Mutating a minibinder against a bacterial nucleotidyl transferase domain protein

The starting design was a helical minibinder of 80 residues, set against a bacterial polymerase nucleotidyl transferase domain-containing protein. All structures and binding outcomes here were computed, and none was measured.

Starting design: FERELNREGERELDRLAAAARTDDARRAVREMRRDFEELKEEVRAAGPEAARAPASQKRDVIRIVLFELRAWGREYGIRA

Target: MSSETRRDEVLAILQQFKDRRGERYGITRIGLFGSVARGDSGPDSDIDVVYETDAPNLFRASHMRQELEEWMGCHVDVIRLRARMNPRLKARIQNEARYVT

Predicted structure:
């Protein structure tokens, strides 16, 4: 499976997740970043997810991360994009991120 | 729970500080400590929800926080 095909499959799952769970988790935007987004991942690579929310809550983010792992079938990590965060990390995420609609 | 999050986050920040080899990386670690304080305030704001959360979810919240701290470290050439 090509890395671009893996990325497209992950984005399709993430789109369905936002459609069905966006309100539950307060998601205003959600996207993929990291090695899968760059297309340089293997089939077992972790999935890095960036999200934005109007109502930040780390416990709700924990539920979201766990359900994302169930949907993706592999390890998922999440980061909330926000104004006050490390500027190099924020810039990297903004350059790499592929958001769903 | 807040005490555990503080202990684990501070341990990670101390490890990053010990591994920081440039002035830029050391400055970044100081900024990360301030940003960690904001993440801890998010936990405090969750109040009753934090108190009700199962231990496994509390550990998962710590995982989320540690992932971000390590991601910050990588941007400055600090390996976990």
């Amino acid at each position: 499976m090509s890395s671009e095909t893996r990325r497209d499959e992950v984005l399709a799952i993430l789109q369905q997740f936002k459609d069905r769970r966006g309100e539950r988790y307060g998601i205003t935007r959600i996207g993929l970043f990291g090695s899968v987004a760059r297309g340089d991942s293997g089939p077992d690579s972790d999935i890095d997810v960036v999200y934005e929310t109007d109502a930040p809550n780390l416990f709700r983010a924990s539920h979201m991360r766990q359900e994302l792992e169930e949907w993706m079938g592999c390890h998922v990590d999440v980061i909330r994009l926000r104004a006050r965060m490390n500027p190099r990390l924020k810039a990297r995420i903004q350059n790499e991120a592929r958001y769903v609609t | 729970f807040e005490r555990e999050l503080n202990r684990e986050g501070e341990r990670e920040l101390d490890r990053l500080a010990a591994a920081a080899r440039t002035d830029d990386a050391r400055r970044a670690v100081r900024e990360m400590r301030r940003d960690f304080e904001e993440l801890k305030e998010e936990v405090r704001a969750a109040g009753p929800e934090a108190a009700r959360a199962p231990a496994s979810q509390k550990r998962d919240v710590i995982r989320i926080v540690l992932f971000e701290l390590r991601a910050w470290g990588r941007e400055y050439g600090i390996r976990a």

Below, target residues are labelled as such, and all others are the binder's. The binder's fourth helix ran from Gln57, near target Phe59 and His63, to Tyr76, near target Asn86 and Arg88. Residues in and around the second and third helices surrounded target Phe59, while acidic side chains paired with target arginines. This design was the first baseline, and only a predicted gain replaced a baseline.

Design 1. Glu42 to Tyr with Phe67 to Ala gave a large predicted loss. Glu42 had hydrogen-bonded to the backbone of target Asn57 and Leu58 and paired with target Arg80, while Phe67 had rested on target Asp77 and Ile79. The mutant could not be placed reliably, so its contacts were unknown, and neither mutation could be blamed alone.

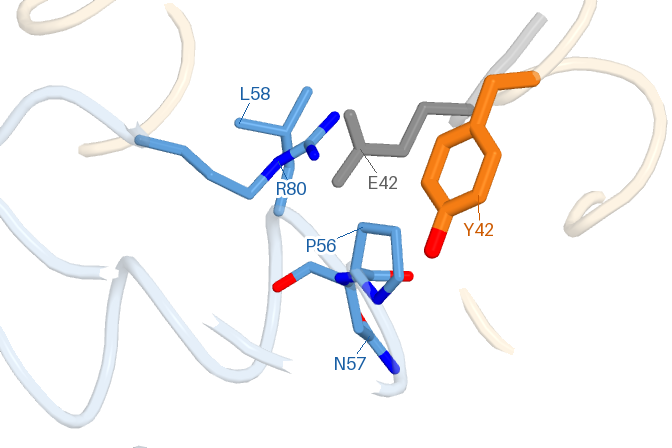
Glu42 to Tyr overlaid on the earlier pose, with the old side chain gray, the new one orange, and target Pro56, Asn57, Leu58 and Arg80 blue. Only one of the repeated predictions is pictured each time, with dashes for its possible hydrogen bonds; the text goes by what most predictions agree on, which may be fewer bonds.

Design 2. Glu49 to Thr with Lys58 to Ile underperformed in silico. Thr49, in the third helix, still touched target Phe59 but lacked the hydrogen bond to target Asn57. Position 58 made little contact in either form. The missing bond may have contributed, as may the loss of the salt bridge from Glu42 to target Arg80.

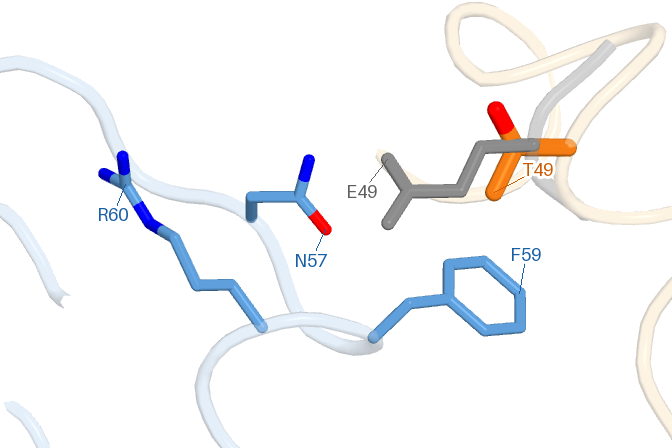
Glu49 to Thr beside target Asn57, Phe59 and Arg60.

Design 3. Leu39 to Val with Glu68 to Gly left the modelled interaction about the same. Position 39 stayed marginal to the interface. Glycine gave up the salt bridge to target Arg82 and most contact with target Ile79, but Asp35 took over the arginine, possibly compensating.

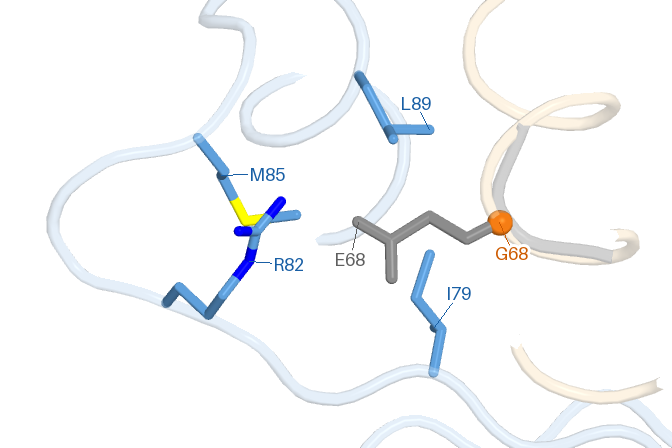
Glu68 to Gly near target Ile79 and Arg82.

Design 4. Ala46 to His with Glu49 to Asp outperformed the baseline in silico. In its loop, the larger His46 reached target Asn57 as well as Phe59, and Asp49 kept the hydrogen bond to target Asn57 with a shorter side chain. A closer fit around this patch was a plausible cause. Both mutations entered the baseline.

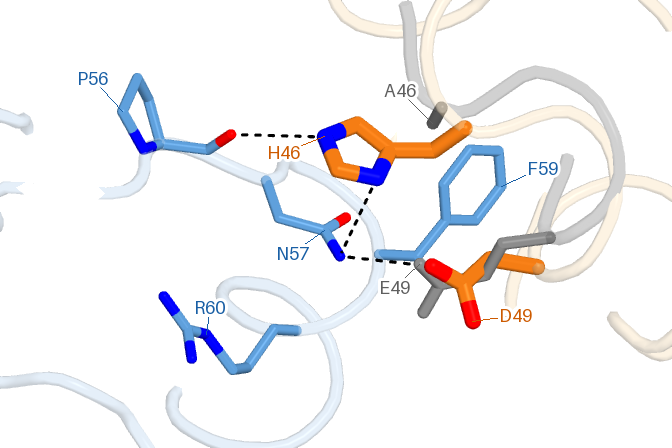
Glu49 to Asp and Ala46 to His around target Asn57 and Phe59.

Design 5. With Ala50 to Leu and Trp72 to Gln, the modelled interaction got stronger. Leucine offered more nonpolar surface to the ring of target Phe59. On the fourth helix, Gln72 lay against target Asn86 and Leu89, where tryptophan had met target Met85 and Asn86. Either mutation could have helped, and both were carried forward.

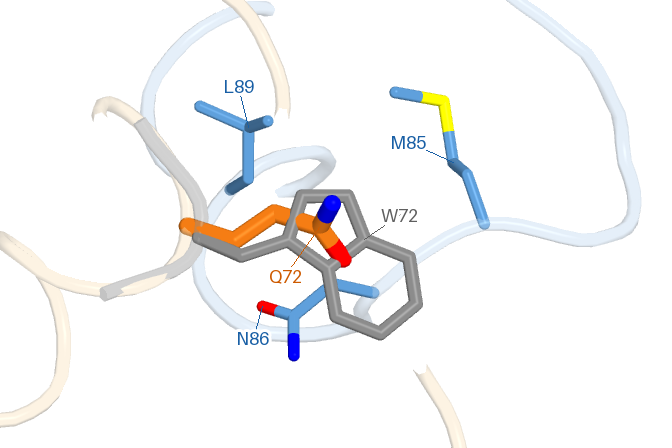
Trp72 to Gln beside target Met85, Asn86 and Leu89.

Design 6. Glu68 to Ala with Tyr76 to Leu brought a predicted loss. Ala68 still touched target Ile79 but could not pair with target Arg82. Leu76 lost the hydrogen bond to target Asn86 and only grazed that residue and target Arg88. Since design 3 had tolerated losing Glu68, the tyrosine seemed the likelier cause.

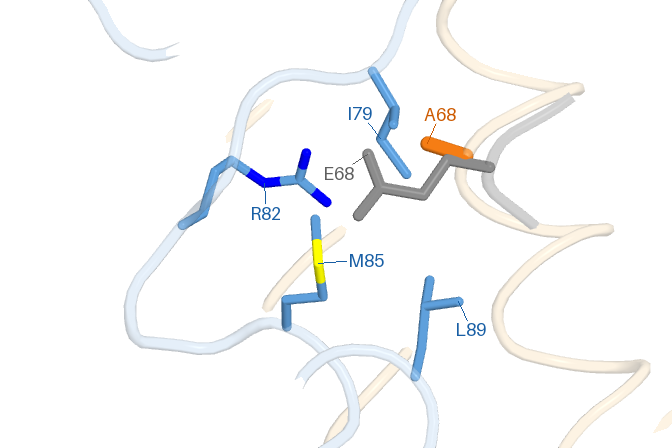
Glu68 to Ala near target Ile79 and Arg82.

Design 7. Asp24 to Tyr with Arg63 to Leu made no clear difference in silico. Tyr24 replaced a salt bridge to target Arg88 with packing. Leu63 dropped out of contact, giving up salt bridges to target Glu69 and Asp77 but also removing a positive charge beside target Arg65. These effects may have cancelled.

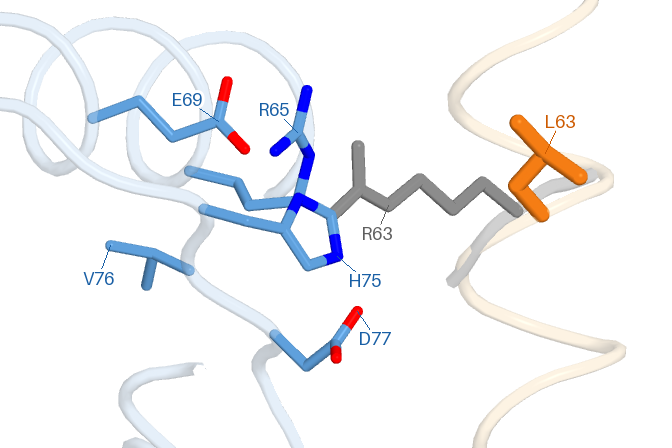
Arg63 to Leu near target Arg65, Glu69 and Asp77.

Design 8. Val43 to Asp with Ala71 to Arg weakened the modelled interaction. Asp43 left target Phe59 for target Leu58, bonding to its backbone. Arg71 reached beyond target Leu89 to Phe33 and Ile79, but came close to the like charge of target Arg38. Both mutations put charges against nonpolar surfaces, which may have outweighed the added contacts.

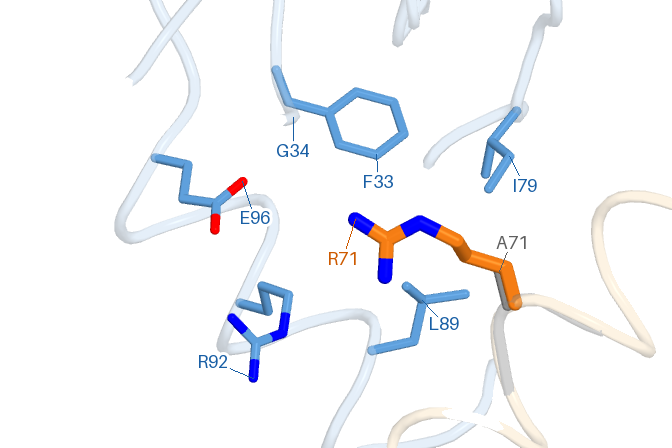
Ala71 to Arg among target Phe33, Ile79 and Leu89.

Design 9. Phe1 to Leu with Phe67 to Tyr roughly matched the baseline in silico. Leu1 settled against target Phe59, which Phe1 had only brushed. Tyr67 kept the ring on target Asp77 and Ile79, reached target Val78 and hydrogen-bonded to target Asp48. The extra contacts brought no evident benefit.

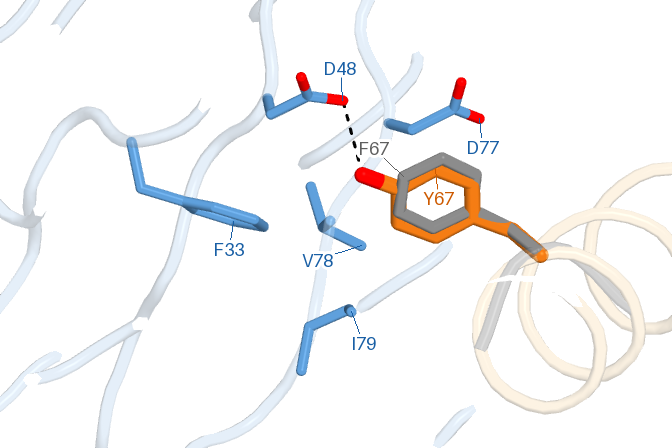
Phe67 to Tyr beside target Asp48, Asp77, Val78 and Ile79.

Design 10. Phe67 to Tyr with Tyr76 to Phe underperformed by a wide margin in silico. Tyr67 again bonded to target Asp48, though it slipped off target Ile79. Phe76 stayed against target Asn86 and Arg88 but had no hydroxyl to bond with the asparagine. As design 9 had tolerated Tyr67, that missing hydroxyl was the leading suspect.

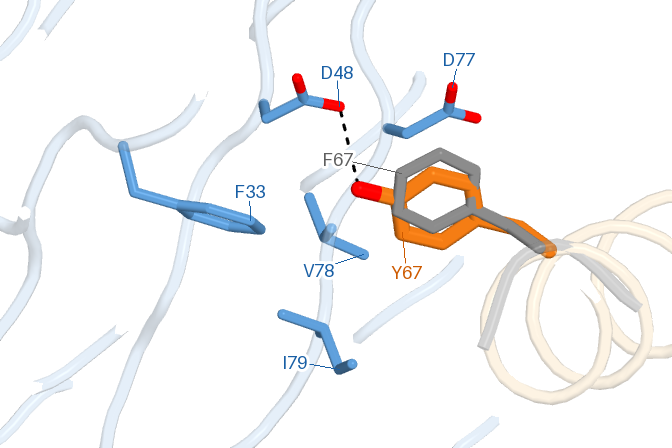
Phe67 to Tyr with target Phe33, Asp48, Asp77, Val78 and Ile79.

Design 11. After Leu50 to Met and Gln57 to Asn, the modelled interaction was essentially unchanged. Methionine covered target Phe59 as leucine had. The shorter amide at position 57 lost its hold on target Phe59 but hydrogen-bonded to target Ser62, His63 and Gln66, apparently an even trade.

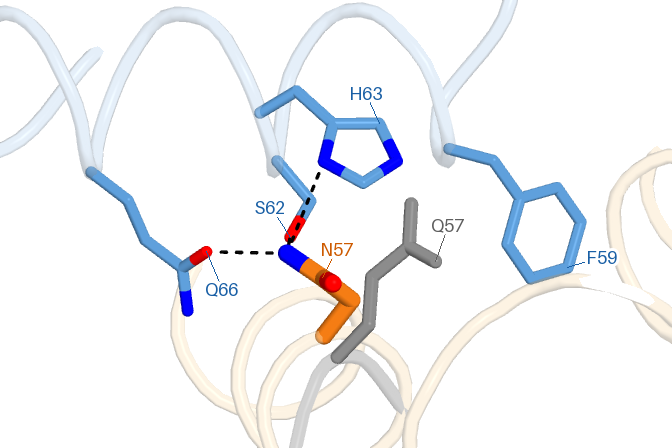
Gln57 to Asn among target Phe59, Ser62, His63 and Gln66.

Design 12. Glu42 to Gln with Ala71 to Ser yielded neither a predicted gain nor a loss. Glu42 had no stable target contact in this baseline, and glutamine made none either. Serine, nearly as small as alanine, stayed against target Leu89.

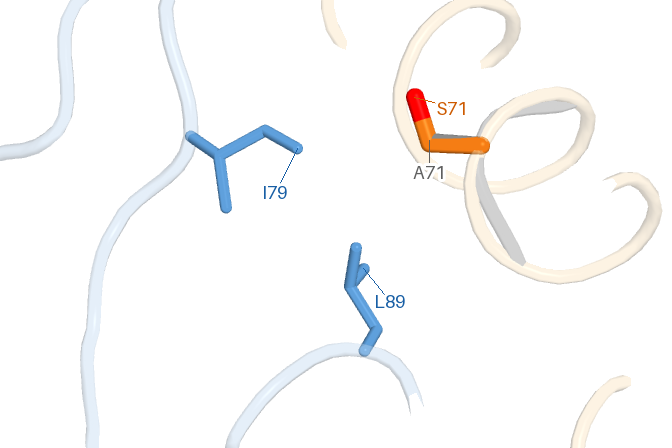
Ala71 to Ser near target Ile79 and Leu89.

Design 13. His46 to Phe with Leu50 to Val performed on a par with the baseline in silico. Phe46 preserved ring contacts with target Asn57 and Phe59, and Val50 still met the latter. Asp49 lost its hydrogen bond to target Asn57, suggesting that this bond was not always needed.

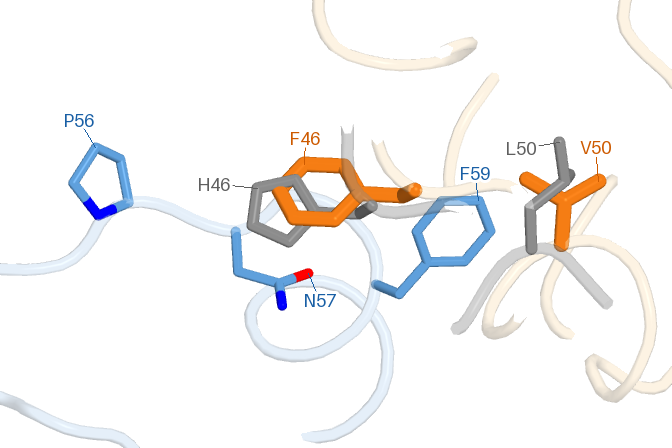
His46 to Phe and Leu50 to Val around target Pro56, Asn57 and Phe59.

Design 14. Asp49 to Ala, Gln72 to Trp and Tyr76 to Arg made the modelled interaction much weaker. Trp72 touched the same residues as glutamine had, but Ala49 and Arg76 lost the hydrogen bonds to target Asn57 and Asn86, respectively. Arg76 also sat beside target Arg88, which lost its salt bridge with Asp24. Repulsion probably added to the cost of the missing bonds.

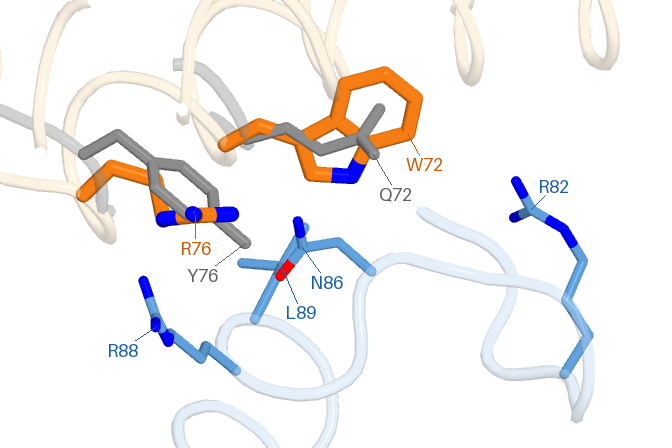
Gln72 to Trp and Tyr76 to Arg near target Asn86, Arg88 and Leu89.

Design 15. Glu38 to Gly, Ile64 to Arg and Gln72 to Tyr produced a large predicted loss. Ile64, midway along the fourth helix, had nestled among target Ala61, Ser62, Arg65 and Val78. Arginine scarcely engaged there, plausibly being too long and charged for the site. However, Gly38 also lost a salt bridge to target Arg84, and Tyr72 left target Leu89, so the cause was not isolated.

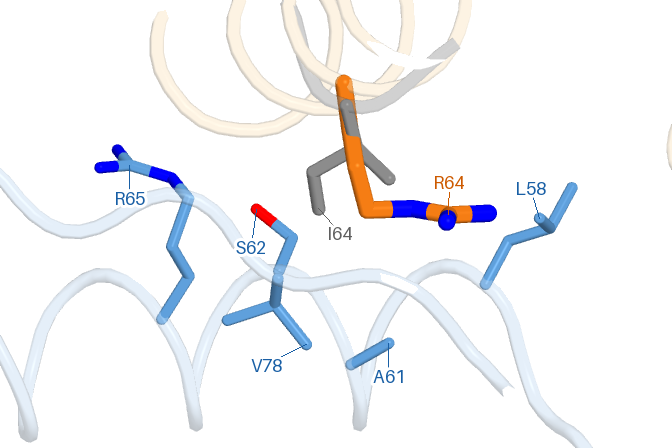
Ile64 to Arg among target Leu58, Ala61, Ser62, Arg65 and Val78.

Design 16. Leu39 to Val, Gln57 to Ile and Phe67 to His produced a predicted gain. Ile57 gave up glutamine's hydrogen bonds and lay along target Ser62, His63 and Gln66. His67 kept the ring contacts with target Asp77 and Ile79. Val39 drew back from target Leu58, while Glu42 regained its bonds to the backbone of target Asn57 and Leu58, perhaps reflecting better seating. All three mutations joined the baseline.

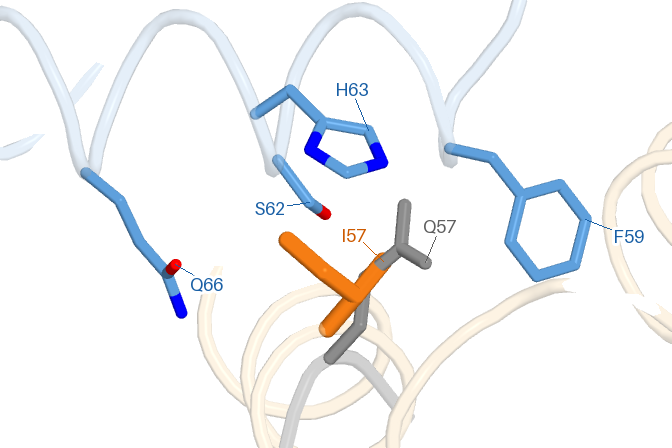
Gln57 to Ile beside target Phe59, Ser62, His63 and Gln66.

Design 17. Ile57 to Gln with Glu68 to Asp held about level in silico. Glutamine recovered its hydrogen bonds to target His63 and the backbone of target Phe59, and Asp68 kept the salt bridge to target Arg82. Isoleucine alone therefore seemed unlikely to explain design 16.

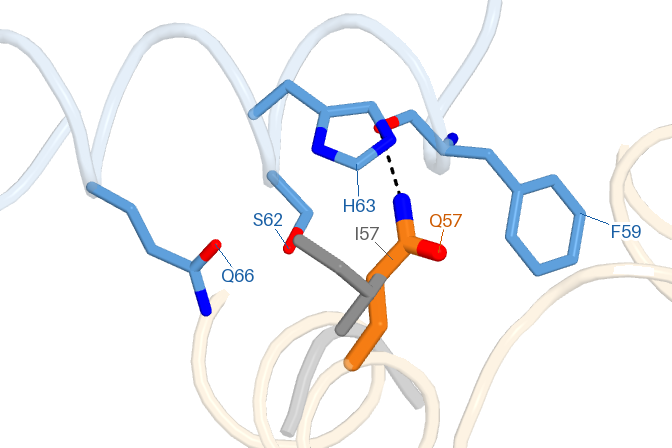
Ile57 to Gln beside target Phe59, Ser62, His63 and Gln66.

Design 18. With Asp49 to Ala and Ile57 to Pro, the modelled interaction got far weaker. Ala49 lost contact with target Asn57 and Phe59. Pro57 made a backbone hydrogen bond to target Ser62 but packed only against target His63. Val43 and Ala53 also left target Phe59. Proline, which lacks a backbone amide hydrogen, may have distorted the fourth helix and compounded the loss of Asp49.

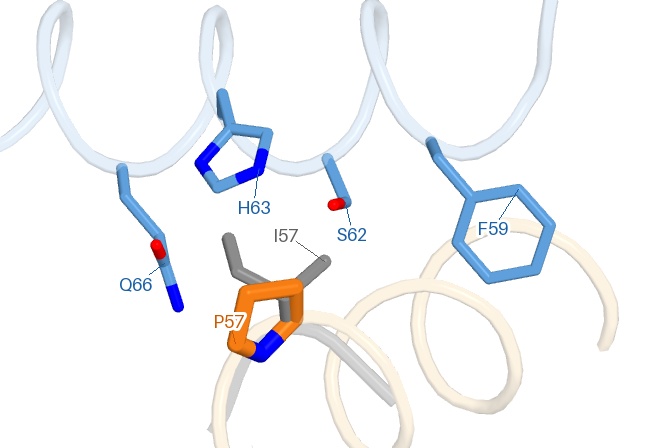
Ile57 to Pro near target Phe59, Ser62, His63 and Gln66.

Design 19. Phe1 to Met, Asp35 to Phe and Ala71 to Leu were together about neutral in silico. Met1 stayed on target Phe59, and Phe35 traded a salt bridge with target Arg84 for packing against target Arg82. Leu71 reached target Phe33, Ile79 and Leu89, as arginine had in design 8, and was perhaps tolerated because it was uncharged.

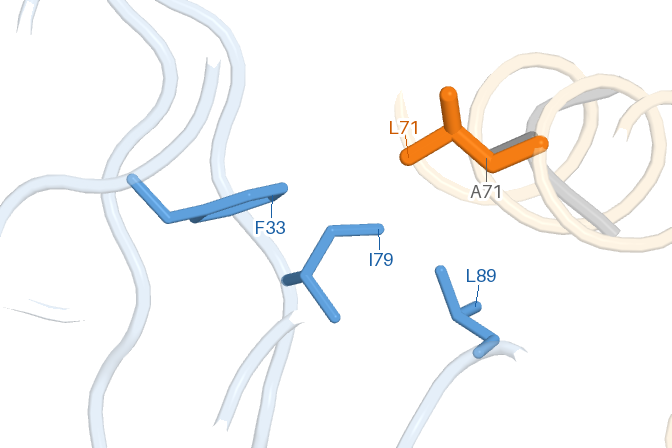
Ala71 to Leu among target Phe33, Ile79 and Leu89.

Design 16 was the best overall and far outperformed the starting design in silico, with a confidently predicted interface. It carried Leu39 to Val, Ala46 to His, Glu49 to Asp, Ala50 to Leu, Gln57 to Ile, Phe67 to His and Trp72 to Gln.

Final design: FERELNREGERELDRLAAAARTDDARRAVREMRRDFEEVKEEVRAHGPDLARAPASIKRDVIRIVLHELRAQGREYGIRA

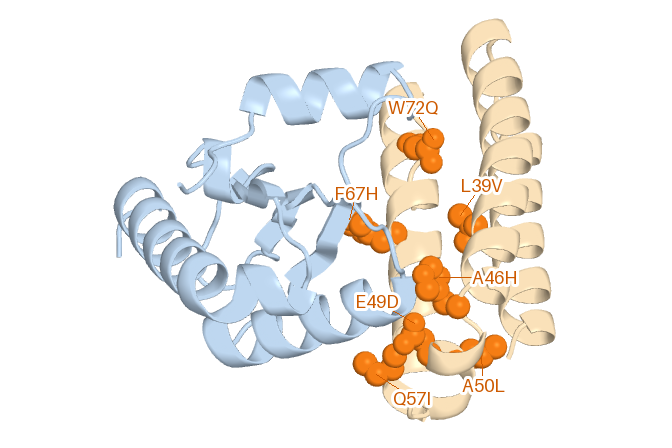
The final complex, with the target pale blue, the binder pale orange and side chains that differ from the start as orange spheres.

The predictions favored a largely nonpolar enclosure for target Phe59, built from Val43, Ala53, Val61, a ring at position 46 and Leu, Met or Val at 50, with Asp49 alongside to meet target Asn57. On the fourth helix they favored Ile64, a ring at 67 and especially Tyr76, since every design that replaced this tyrosine lost its hydrogen bond to target Asn86 and underperformed. Acidic residues at 24, 35, 38, 60, 68 and 75 complemented the target's arginines, though several could be replaced. Position 57 accepted Ile, Gln or Asn, and 71 accepted Ala, Ser or Leu.

Because mutations came in groups, these preferences remained inferences. With that caution, the predictions argued against charge at 43, 64 or 71, proline at 57, alanine or threonine at 49, tyrosine at 42 combined with alanine at 67, and a positive side chain beside target Arg88.